Researcher: The target is a putative pterin-4-alpha-carbinolamine dehydratase from Candidatus Sysuiplasma superficiale: MNVPTWELRYLQQNRKLDENEIAQKLASLDGWRIQDGKLSRSFKFAGFEEAIAFIVRIALEIEKIDHHPEMVNEYSTVTFRLTTHKIRNPDGTVSSGISLLDFELASRIDAHFRNYTSG

The starting binder is a nanobody: EVQLVESGGGLVQPGGSLRLSCTASGMISNVYAMGWYRQAPGNQRELAATIISGGSTIYADSVKGRFTISRDKNTVYLQMNSLKPEDTAVYYCHLLLRVSGGRLKHYWGQGTQVTVSS

Where do they meet?

Modeller: On a helical stretch of the target from F48 to K64, and the neighbouring strand from E70 to N73. The binder's CDR1 and CDR2 sit near the F48 end, CDR3 follows the strand, and framework residues meet the rest of the helix. Numbering is sequential along each chain, with no antibody scheme. The structures are computed, so every effect on binding is a prediction rather than a measurement.

Researcher: If we introduce Y32I, I58L and L104F into the binder, should we expect an improvement?

Modeller: No, expect a large decline. In the parent sequence, our best so far, Y32 lies against the target's F48 and I52 and hydrogen-bonds to its N73. Binder I58 touches target A53, while L104 meets target I55, M71 and N73. Losing a hydroxyl and reshaping close-fitting side chains could each hurt, but the candidate has no reliable placement, and no swap can be singled out.

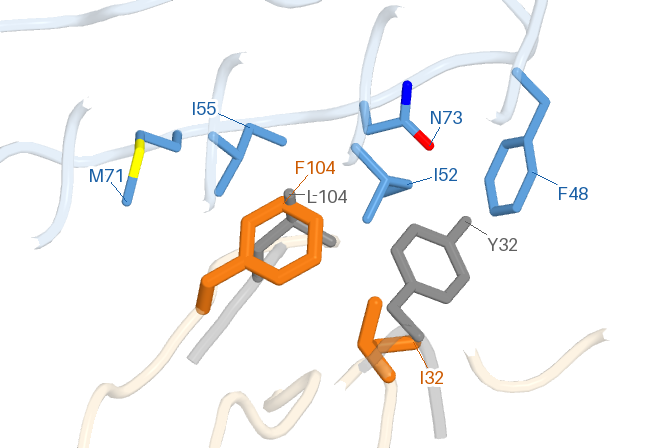
Binder swaps L104F and Y32I near target F48, I52, I55, M71 and N73, with old side chains gray, new ones orange and target residues blue. Throughout, dashed lines are the polar contacts of just the one model drawn; the description keeps to bonds found in a majority of the models.

Researcher: Good or bad for binding: R98F, G102S and R103E?

Modeller: Very bad, by prediction. In this CDR3 stretch, R98 grazes the target's N73, G102 makes a backbone hydrogen bond with it, and R103 rests against target E70. The new binding geometry is uncertain. Putting glutamate beside E70 may cause repulsion, and replacing glycine may strain the loop.

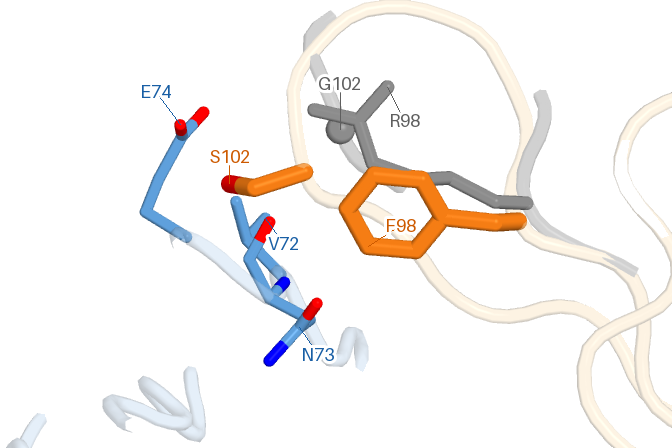
G102S and R98F, overlaid on the parent's pose, near target V72, N73 and E74.

Researcher: What is the expected affinity change for S53L?

Modeller: A predicted decrease. Serine at this CDR2 position only brushes the target's F48 and E49. Leucine settles against target F48 and I52, which looks chemically suitable, but framework L47 loses contact with target V56. The local gain may come at the expense of fit elsewhere.

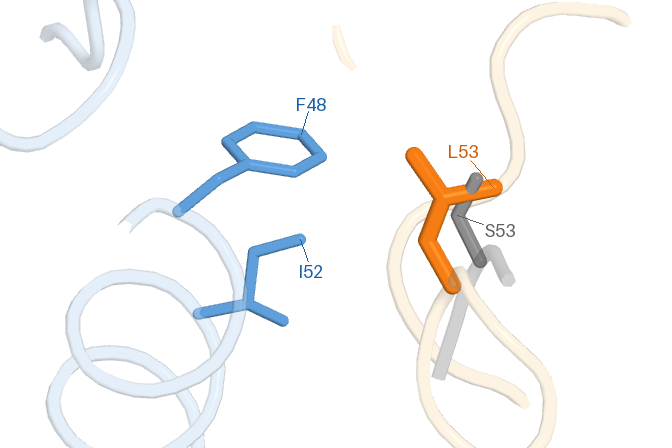
S53L beside target F48 and I52.

Researcher: If you tried N30R, S53L and R98E together, what would you anticipate?

Modeller: A steep decline in predicted binding. N30 in CDR1 has no lasting target contact, and S53 and R98 make only glancing ones. The candidate cannot be placed with confidence, so contacts don't explain the loss, though the two charge changes could affect the loops.

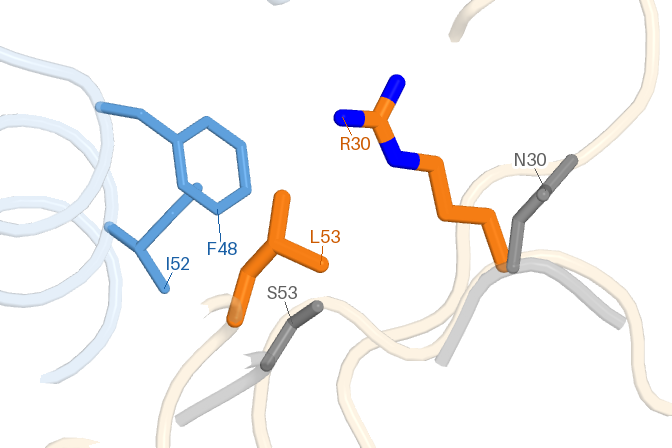
S53L and N30R, overlaid on the parent's pose, with target F48 and I52.

Researcher: Do I52T, S53G and R98Y make this a weaker binder?

Modeller: Yes, it is predicted to be weaker. The binder's I52, in CDR2, covers the target's I52 and A53, whereas the other two positions are peripheral. Threonine offers less nonpolar surface and glycine may loosen the loop, but without a dependable pose these remain guesses.

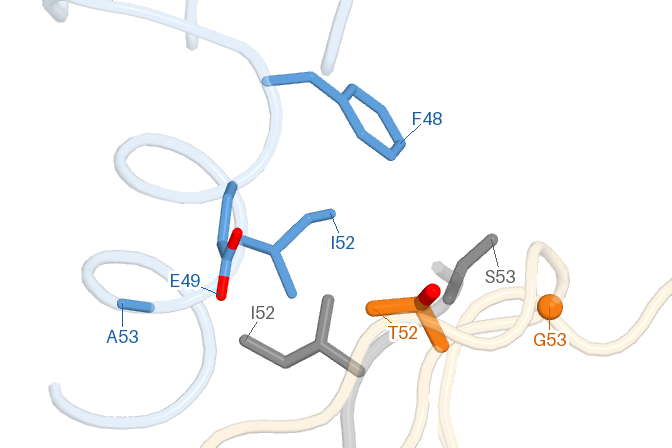
I52T and S53G near target F48, E49, I52 and A53.

Researcher: Does H106S do anything to binding at all?

Modeller: Not really, it's predicted to be neutral. H106 in CDR3 lies against the target's A59 and M71, while the shorter serine keeps no consistent contact. The histidine's packing seems dispensable in this background. The parent sequence remains the starting one.

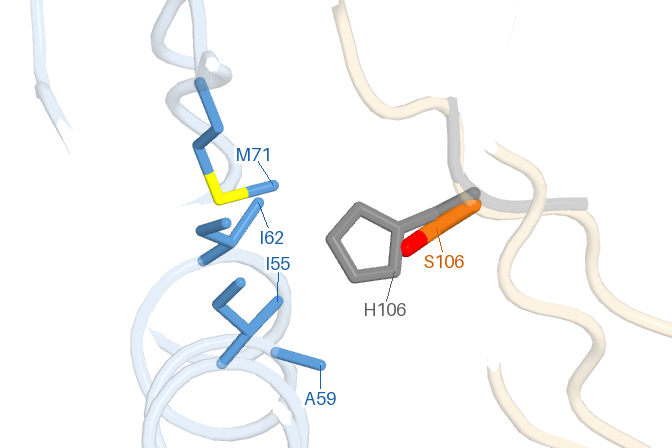
H106S near target I55, A59, I62 and M71.

Researcher: Should we expect Y32A, A33D and T50Q to improve the binder?

Modeller: No, expect a sharp decline, with no convincing pose. Alanine removes the Y32 ring and its hydrogen bond. Binder A33 skims the target's I52 and V56, and T50 in CDR2 rests on that V56. A charged aspartate and a longer, polar glutamine plausibly suit this greasy patch poorly, though their effects can't be separated.

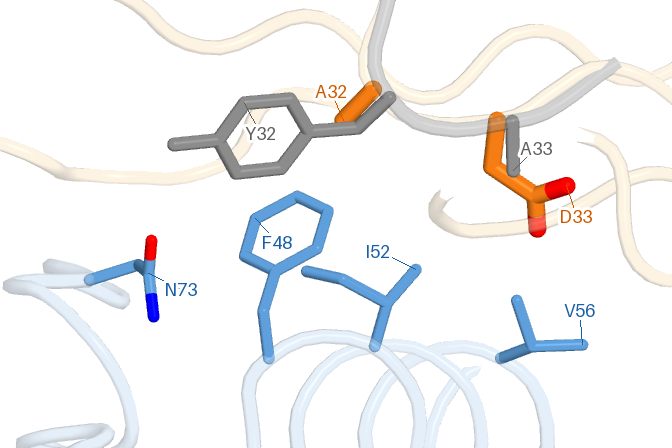
Y32A and A33D, overlaid on the parent's pose, near target F48, I52, V56 and N73.

Researcher: Is H94Y good or bad for binding?

Modeller: Good, according to the prediction. At the base of CDR3, histidine hardly reaches the target's A59, while tyrosine packs against it. The larger ring probably fills room left by that small alanine. Binder H106 also trades target M71 for I62, and R103 loses its contact with target E70. This candidate becomes the parent sequence.

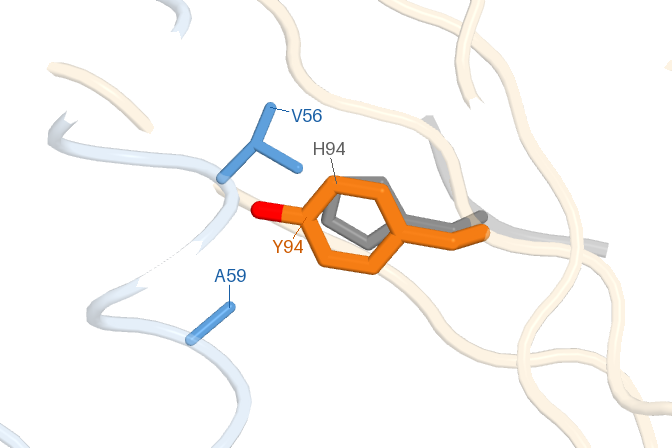
H94Y beside target V56 and A59.

Researcher: With Y94 in place, what affinity change is expected from S53L?

Modeller: A predicted increase. Leucine turns a faint contact with the target's F48 into nonpolar packing, although binder Y32 loses its hydrogen bond to target N73. The same swap was unfavorable in the starting sequence, so Y94 may seat the binder in a way that accommodates it. L53 is carried forward.

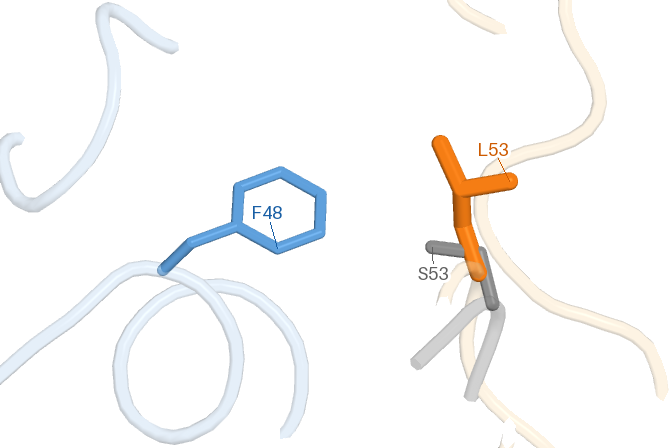
S53L beside target F48.

Researcher: What would you anticipate from S56T?

Modeller: Essentially no change in predicted binding. Both serine and threonine at this CDR2 position touch the target's E49 and hydrogen-bond to it. The hydroxyl is preserved and the extra methyl finds no new partner. The parent sequence keeps serine.

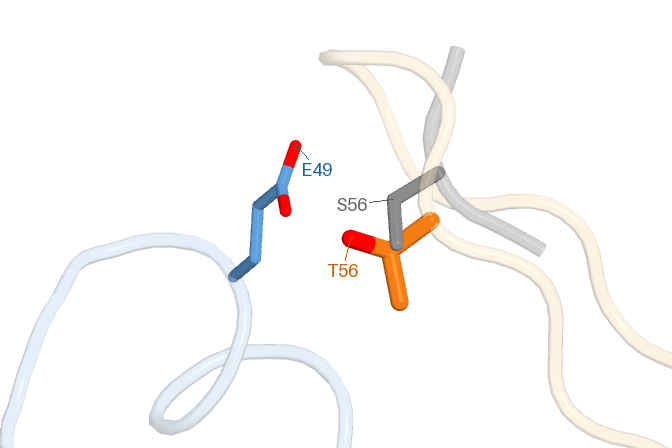
S56T beside target E49.

Researcher: Does combining S29F, V31I and S56T weaken the binder?

Modeller: No, it is predicted to bind more strongly, and all three enter the parent sequence. T56 keeps the same contacts with target E49. Since that swap was neutral alone, the CDR1 pair probably matters, yet neither position holds a steady target contact before or after. They might help shape the loop, but the contacts don't account for the gain.

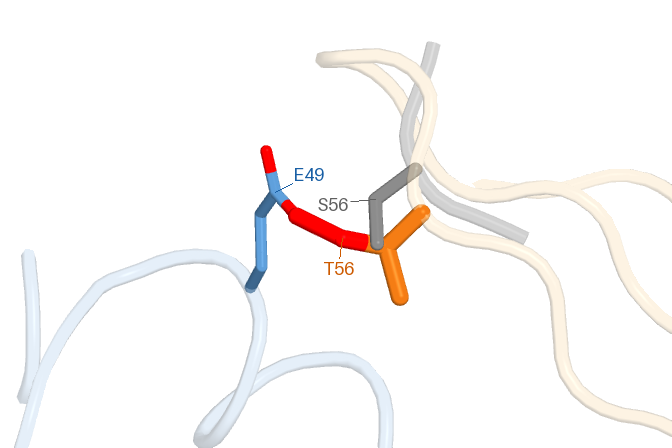
S56T, from the three-swap candidate, beside target E49.

Researcher: Do I52L, T56H and G102N do anything to binding?

Modeller: Yes, they are expected to weaken it. Binder I52 touches the target's E49, I52 and A53, but leucine retains only E49. H56 still touches E49 but lacks the hydrogen bond. N102 preserves the backbone bond to target N73, and framework W108 gains contact with target A59. The CDR2 losses are the likelier cause, though no swap is isolated.

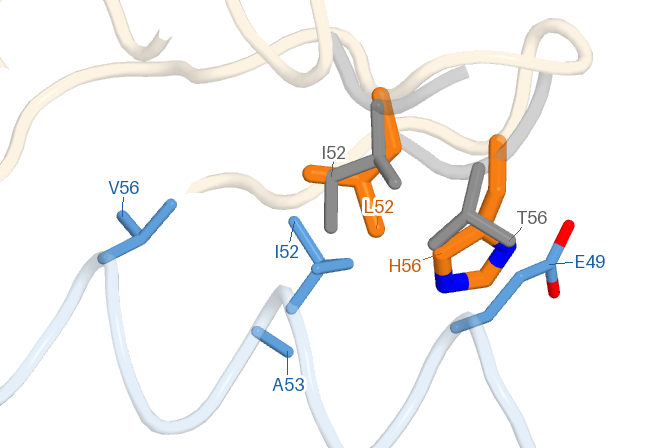
I52L and T56H near target E49, I52, A53 and V56.

Researcher: If we introduce T56S, Y94H and H106S, should the binder improve?

Modeller: No, expect a large decline. S56 keeps the hydrogen bond to target E49, and H94 still contacts target A59. S106, however, only grazes A59 and gives up target I62. Although H106S was neutral earlier, shrinking both 94 and 106 may leave this part of the helix poorly covered, and Y94H undoes an earlier predicted gain.

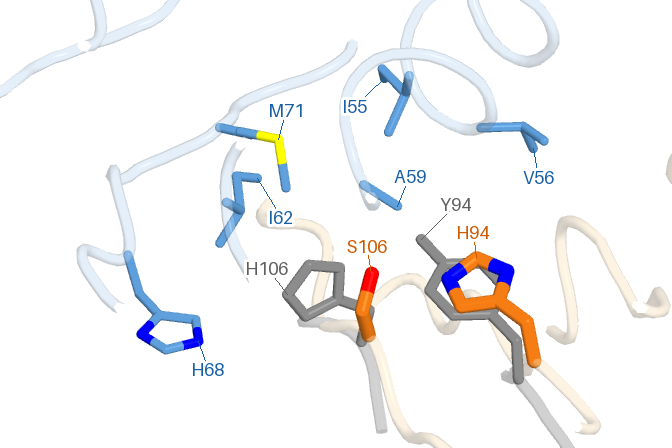
H106S and Y94H near target I55, V56, A59, I62, H68 and M71.

Researcher: Good or bad for binding: H106L alone?

Modeller: Very bad, as modelled. Leucine keeps the target's A59 but loses I62, and binder Y94 comes off A59. Binder Y32 regains its packing and hydrogen bond with target N73, apparently without compensating. Since serine was tolerated before Y94 arrived, histidine's value may depend on its neighbours, perhaps through the fit of the two rings.

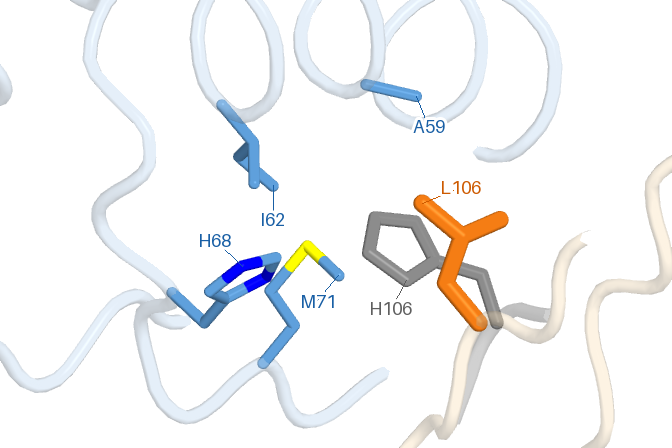
H106L near target A59, I62, H68 and M71.

Researcher: What affinity change is expected for L96Y?

Modeller: A large predicted decrease. L96 in CDR3 sits against the target's I55, a good match of aliphatic side chains. With tyrosine, no trustworthy pose emerges. Its rigid ring and polar tip probably fit badly there.

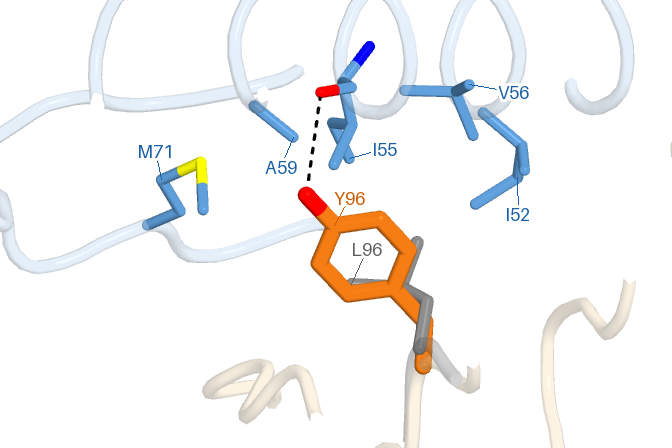
L96Y near target I52, I55, V56, A59 and M71.

Researcher: If you tried L53P, G55R and L96H, what would you anticipate?

Modeller: A severe decline in predicted binding, with the pose unresolved. These replace the leucines against target F48 and I55, plus a CDR2 glycine that skirts target E49. Proline and arginine may distort that loop, and histidine is another polar ring at 96, but the blame can't be divided.

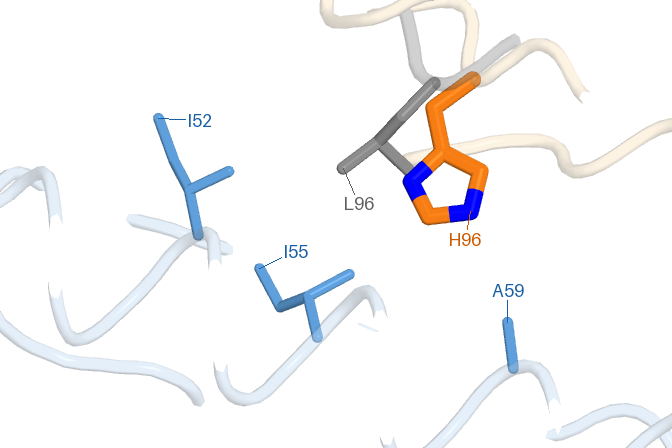
L96H near target I52, I55 and A59.

Researcher: Which design comes out best overall?

Modeller: The one carrying S29F, V31I, S53L, S56T and H94Y: EVQLVESGGGLVQPGGSLRLSCTASGMIFNIYAMGWYRQAPGNQRELAATIILGGTTIYADSVKGRFTISRDKNTVYLQMNSLKPEDTAVYYCYLLLRVSGGRLKHYWGQGTQVTVSS

It is predicted to bind far better than the starting nanobody, with a confidently modelled interface.

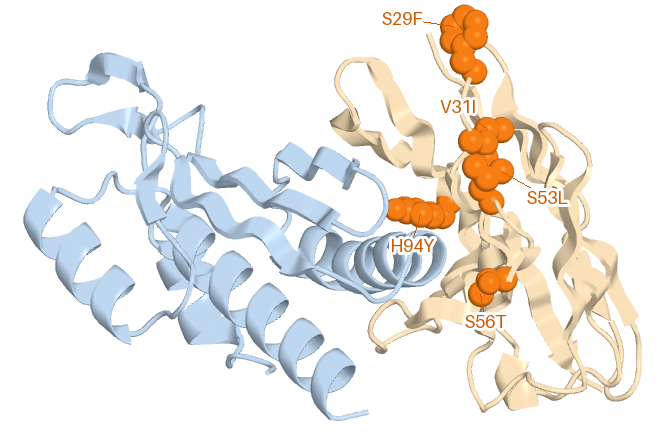
The final complex, with the target pale blue, the binder pale orange and side chains that differ from the start as orange spheres.

Researcher: So what does this target want from a binder?

Modeller: The predictions favor close nonpolar packing along the helix. Binder Y32, I52 and L53 cover the patch formed by target F48, I52 and A53, with leucine at 53 helping only once Y94 is present. Aliphatic L96 and L104 meet target I55, and the rings of Y94 and H106 cover target A59, with H106 reaching I62.

Hydrogen bonds surround that packing. A small hydroxyl side chain at binder 56, serine or threonine, serves target E49. The backbones of binder G102 and L104 pair with target N73 and M71, while framework Y37 bonds to the backbone of target V56 and W108 to target E63. Keep F29 and I31 too, although their role is unexplained.

The predictions argue against tyrosine at 96 and leucine at 106. More tentatively, since those swaps came in groups, avoid trimming Y32, altering binder I52, or placing charge against the nonpolar patch. Judge each swap in its current background, because a new contact can cost another elsewhere.